# Mutating a minibinder against a Halieaceae thioesterase domain-containing protein

Our target is a thioesterase domain-containing protein from Halieaceae.

Target sequence: MTGRKKQGHFSALNITLVDCGDDWAEMSLTPTAALIGDPSTGALHSGPITTLLDSALGIAASVALPRLGFAPTIDLRVDHLRMANVNEPLIARGEVIRITRNVLFAKGSVRQGDVEIAHAVGNFVRLSDDVLAMAEAHIKQQLDTMENSDES

Starting binder: SNDEDNERKKVTLVAYVEEAFRLIDEIQQNPDDEDVVEKIREAFDSIGKGADILEELIEGGEDDEEFLKSEMRLLIAALRLLFQVVFYIFN

Every structure and binding change we discuss is a computer prediction, with nothing measured at the bench.

## Q29E/E38N/A77R

The predicted effect of Q29E/E38N/A77R is severely detrimental, and the mutant has no reliable docked arrangement. In the starting binder, Gln29 on helix 1 hydrogen-bonds to target Asn14, Glu38 on helix 2 sits near the like-charged target Glu147, and Ala77 on helix 3 grazes target Leu17, Ile59 and Val63. Arginine may be too bulky and charged for that greasy spot, though we cannot separate the mutations.

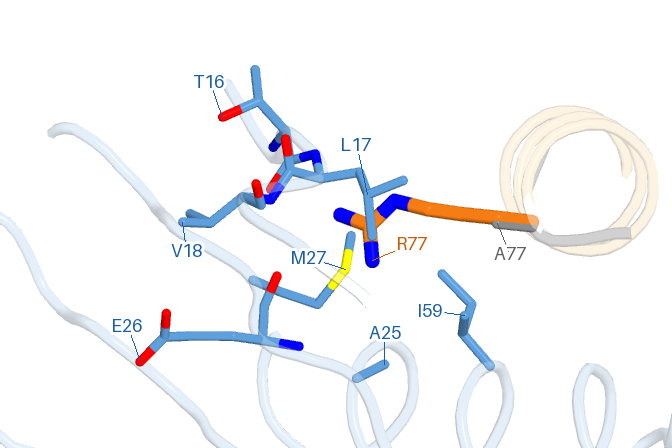
A77R, overlaid on the parent's pose near target Leu17, Met27 and Ile59, with the old side chain gray, the new one orange and target residues blue. Each close-up shows one of several predicted models, with close polar atoms joined by dashes; a bond that most other predictions lack is treated as absent in the text.

## L74A

After L74A, we predict a large loss in affinity relative to the parent sequence, our best design so far. This helix 3 leucine only brushes target Leu17 and Cys20, and alanine makes no lasting contact. Yet binder Met72, Arg73 and Leu79 lose packing against target Leu68, Val63 and Phe70, respectively. Perhaps the leucine helps seat the whole helix.

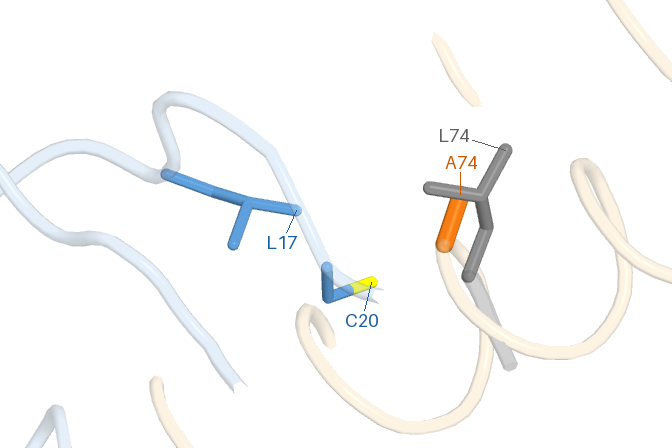
L74A beside target Leu17 and Cys20.

## Q28H/V37F/V85A

For Q28H/V37F/V85A, the modelled consequence is a steep drop in binding. On helix 1, His28 gives up glutamine's hydrogen bond to the target's Ile15 backbone and lies against its Phe10 and Ser11. On helix 2, Phe37 keeps target Leu143 and adds Met146, while on helix 3, Ala85 lets go of target Phe10. The binder shifts and sheds other packing, so the added contacts apparently cannot compensate.

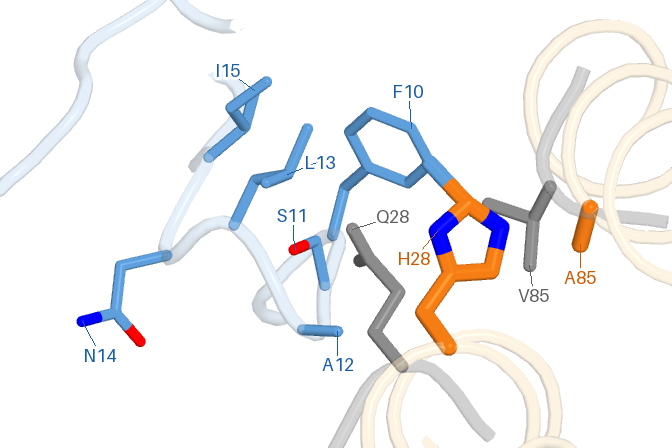
Q28H and V85A along target Phe10 through Ile15.

## D25S/P31A/L81Y

With D25S/P31A/L81Y on the binder, computed binding is far down. Ser25 on helix 1 loses a faint touch on target Ile15 and Thr16, and Ala31 in the loop loses proline's packing on target Ser11. Position 81 on helix 3 trades target Met27 for Ile15. The larger tyrosine may fit poorly, or losing proline may loosen the loop.

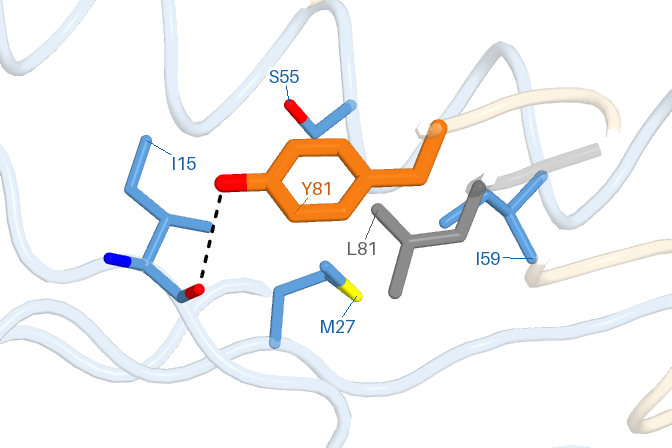
L81Y among target Ile15, Met27, Ser55 and Ile59.

## P31A/R73Y/F83L

Given P31A/R73Y/F83L, the mutant is expected to fall far short of the parent sequence. Ala31 again leaves target Ser11. On helix 3, Tyr73 replaces arginine's salt bridge to target Asp22 with a hydrogen bond, and Leu83 keeps target Phe70 and Ile139 but loses Ala135 and Glu136. The binder moves, and its Leu79 comes off target Leu68, Gly69 and Phe70. Thinner hydrophobic packing plausibly contributes.

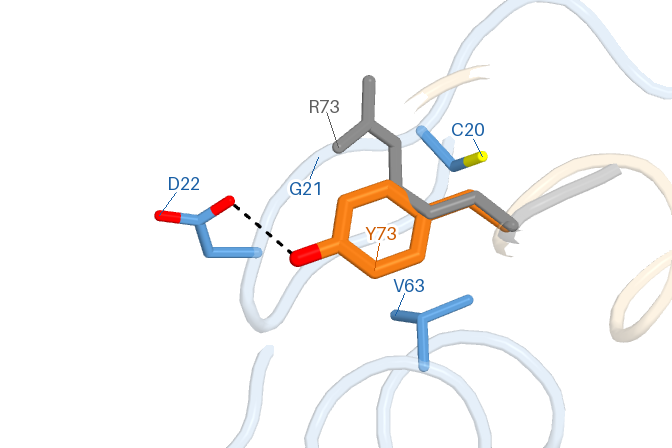
R73Y near target Cys20, Gly21, Asp22 and Val63.

## Q28H/Q29G/A77V

The binder bearing Q28H/Q29G/A77V badly underperforms the parent sequence in prediction, and its placement is uncertain. It removes the helix 1 glutamines that hydrogen-bond to target Ile15 and Asn14, and enlarges the alanine facing target Ile59. Glycine also tends to destabilize helices, so several causes are possible.

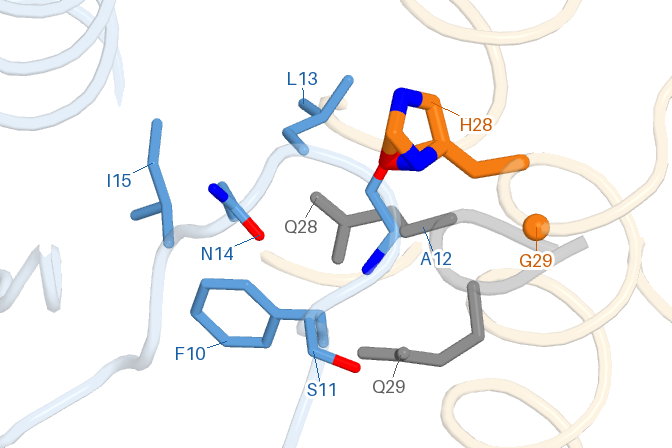
Q28H and Q29G beside target Phe10 through Ile15.

## S70R/Y88R/F90L

The predicted effect of S70R/Y88R/F90L, all on helix 3, is favorable. Where serine had no stable partner, Arg70 forms a salt bridge with target Asp19. Arg88 exchanges tyrosine's packing on target Phe10 for packing on Leu13 and a hydrogen bond to the Ser11 backbone. Leu90 keeps target Met146 and adds Gln142. Arginine's reach may suit these polar partners, but the credit belongs to the set. This mutant becomes the parent sequence.

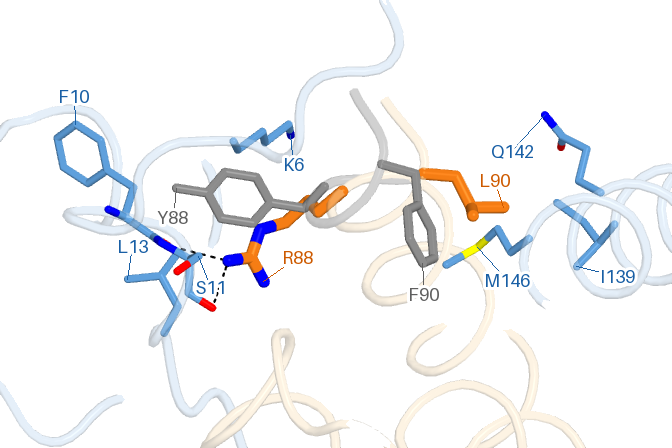
Y88R and F90L with target Phe10, Ser11, Leu13, Gln142 and Met146.

## R73G/L75G/R88V

After R73G/L75G/R88V, we predict a large loss in affinity, with no dependable model of the complex. The mutations remove the arginines that engage target Asp22 and Ser11, along with a leucine that skims target Leu68. The glycines may also weaken helix 3 itself.

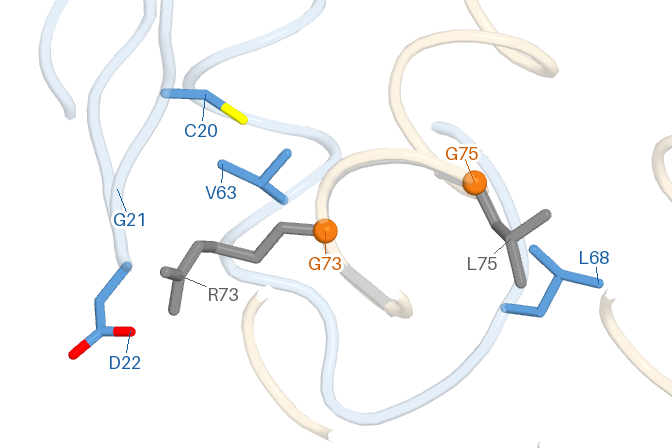
R73G and L75G, overlaid on the parent's pose near target Asp22, Val63 and Leu68.

## D25V/Q28F/L81Y

For D25V/Q28F/L81Y, the computed consequence is much weaker binding, again without a trustworthy placement. In the parent sequence, Asp25 and Leu81 touch the target only lightly, whereas Gln28 lies along target Leu13 to Ile15 and hydrogen-bonds to the Ile15 backbone. Phenylalanine's side chain cannot make that bond, which may be part of the cost.

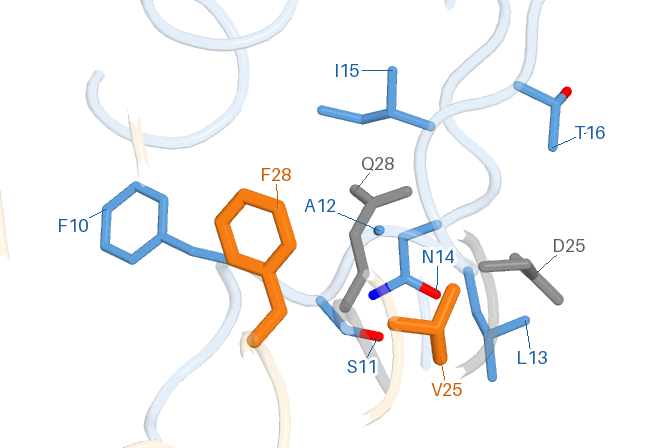
Q28F and D25V along target Phe10 through Thr16.

## R41E

With R41E on the binder, predicted binding is about flat, and we keep the parent sequence. This helix 2 arginine packs against target Leu143 and forms salt bridges with Asp144 and Glu147. Glutamate loses these and puts a negative charge near Asp144. Perhaps exposed salt bridges contribute little here, or binder Gln84 compensates with its new hydrogen bonds to target Thr51 and Asp54.

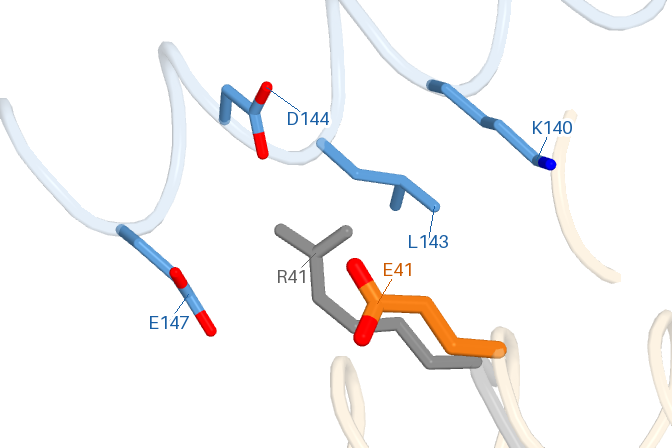
R41E near target Lys140, Leu143, Asp144 and Glu147.

## F21I/Q84N/R88I

Given F21I/Q84N/R88I, the mutant is expected to fall well below the parent sequence. Ile21 on helix 1 loses target Leu17. On helix 3, the shorter Asn84 loses the hydrogen bond to target Ser55, and Ile88 rests on target Phe10 in place of arginine's contacts with Ser11 and Leu13. Side-chain reach may matter at any of these positions.

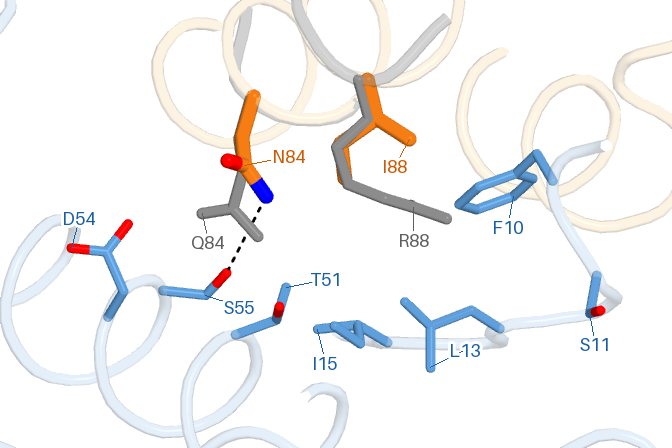
R88I and Q84N with target Phe10, Ser11, Leu13, Asp54 and Ser55.

## I76V

The binder bearing I76V is predicted to perform like the parent sequence, which we retain. In this helix 3 position, valine packs against target Ser62, Val63 and Leu68 just as isoleucine does. The extra carbon seems dispensable.

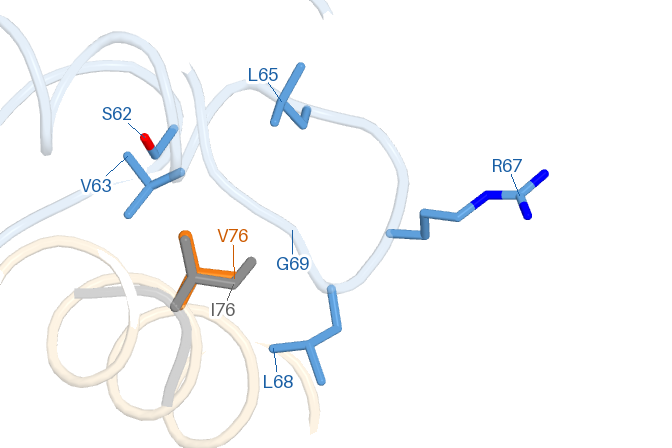
I76V beside target Ser62, Val63 and Leu68.

## F21L/I40V/R80N

The modelled effect of F21L/I40V/R80N is detrimental. Leu21 loses target Leu17, while Val40 on helix 2 keeps target Leu143. Look at Arg80 on helix 3: it forms a salt bridge with target Asp54, hydrogen-bonds to Thr73 and the Ala71 backbone, and packs along Gly58, Ile59, Ser62 and Phe70. Asparagine bonds instead to target Ser62 and the Gly69 backbone, probably a poor substitute, although this mutant does not isolate it.

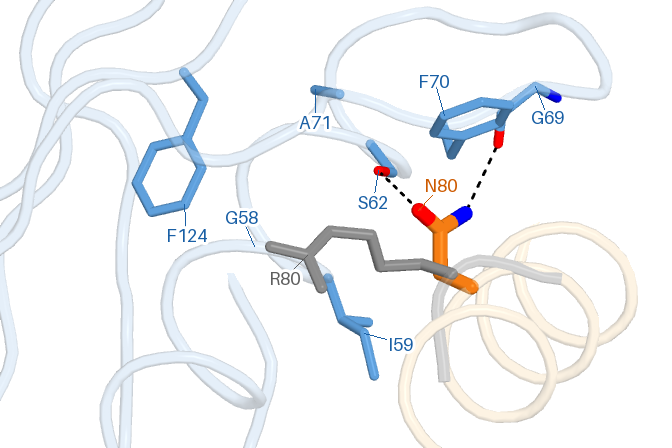
R80N among target Gly58, Ile59, Ser62, Gly69, Phe70 and Ala71.

## R73M/A77I/Q84Y

After R73M/A77I/Q84Y, we predict a large loss in affinity, and no convincing complex emerges. Methionine cannot make arginine's salt bridge to target Asp22, and tyrosine replaces the glutamine that bonds to target Ser55. Every enlargement of binder Ala77 so far accompanies an uncertain placement. That hints at crowding, though other mutations are always present.

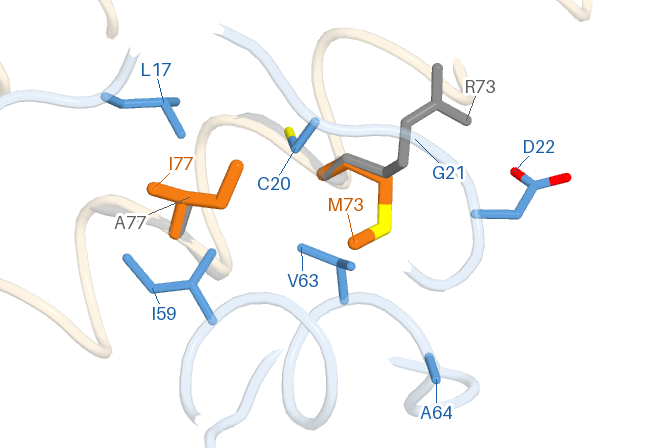
R73M and A77I, overlaid on the parent's pose near target Leu17, Asp22, Ile59 and Val63.

## P31L/R41V/R88A

For P31L/R41V/R88A, the computed consequence is weaker binding. Leu31 packs against target Ser11 and makes a backbone hydrogen bond to it, where the parent's proline has no lasting contact. But Val41 and Ala88 both disengage from the target. Since R41E is tolerated, losing Arg88's hold on target Ser11 and Leu13 is a reasonable suspect.

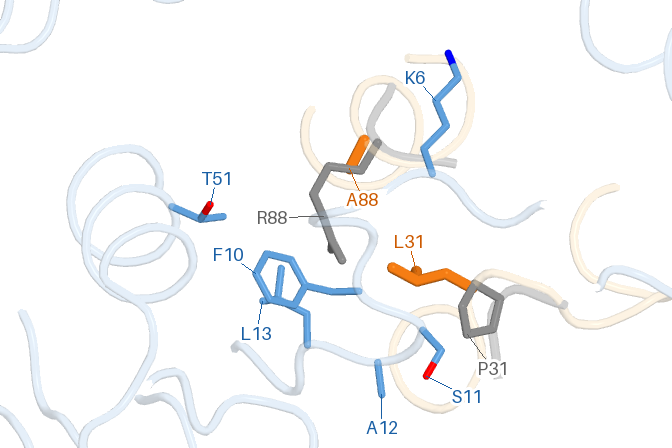
P31L and R88A near target Phe10, Ser11 and Leu13.

## I40M

With I40M on the binder, predicted binding is essentially level, so the parent sequence stays. Methionine takes over isoleucine's packing against target Leu143. As valine also keeps that contact, this helix 2 site seems to accept several hydrophobic shapes.

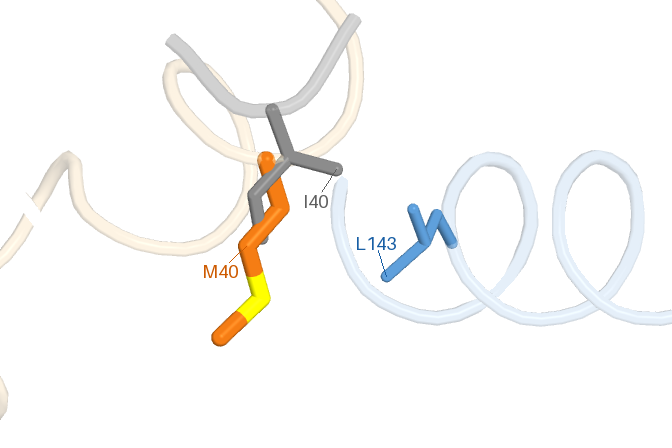
I40M next to target Leu143.

## I76S

Given I76S, the mutant is expected to surpass the parent sequence. Serine gives up packing against target Ser62, Val63 and Leu68 and hydrogen-bonds to the Gly69 backbone. Nearby, binder Met72 gains packing on target Arg67, and binder Arg73 bonds to the target's Gly21 backbone. Recall that valine changes little, so the benefit may come from the hydroxyl, or from shrinking enough to let the helix settle. We carry I76S forward.

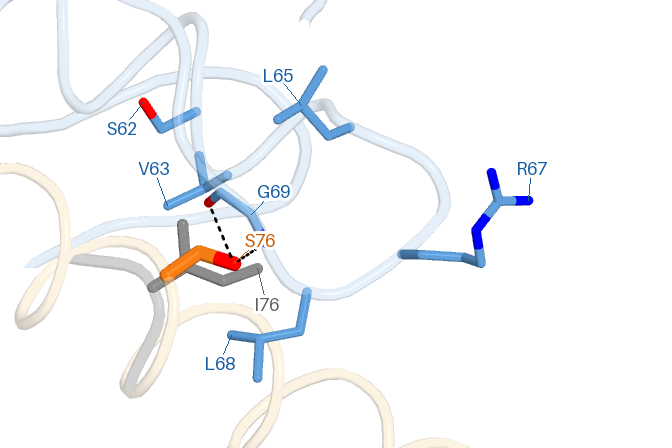
I76S beside target Ser62, Val63, Arg67, Leu68 and Gly69.

## R73H/L81T/F83R

The binder bearing R73H/L81T/F83R underperforms the new parent sequence in prediction. His73 stays against the target but loses the salt bridge to its Asp22 and the hydrogen bond to its Gly21. Thr81 barely reaches target Met27, and Arg83 retains only Phe70 of the target patch that phenylalanine covers. Binder Lys69 picks up target Asp22, apparently without making up the difference.

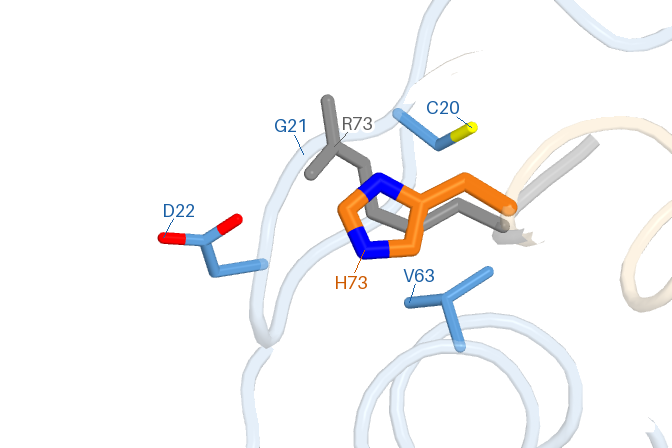
R73H near target Cys20, Gly21, Asp22 and Val63.

## What this target wants from a binder

Our best design carries S70R/I76S/Y88R/F90L. It is predicted to bind far better than the starting binder, with a confidently modelled interface.

Final binder: SNDEDNERKKVTLVAYVEEAFRLIDEIQQNPDDEDVVEKIREAFDSIGKGADILEELIEGGEDDEEFLKREMRLLSAALRLLFQVVFRILN

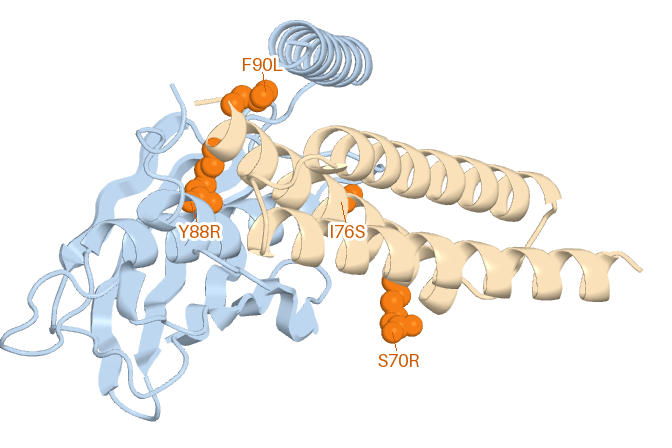
The final complex, with the target pale blue, the binder pale orange and the mutated side chains as orange spheres.

The predictions favor a binder whose helix 3 carries most of the interface. Its long polar side chains are Arg80 reaching target Asp54, Arg73 at target Asp22, Gln84 at target Ser55, and Arg88 beside target Phe10 and Leu13. Position 76 favors a small serine that can bond to the target's Gly69 backbone. Arg70 arrives with an improved mutant, but its salt bridge is absent from the final model, so its role is uncertain.

Hydrophobic residues fill in around them: Leu79 and Phe83 on target Phe70, Leu81 on target Met27, and Leu90 on target Met146. From the other helices, binder Val37, Ile40 and Phe44 cover target Leu143 and Ile139, binder Phe21 meets target Leu17, and binder Gln28 bonds to target Asn14 and Ile15. Positions 40 and 41 tolerate the single substitutions tried.

The predictions argue against trimming Leu74 to alanine, however modest its contacts look. More tentatively, because these mutations come in groups, they disfavor enlarging Ala77, putting glycine in the helices, and replacing Phe21, Gln28, Arg73, Arg80, Leu81, Phe83, Gln84 or Arg88.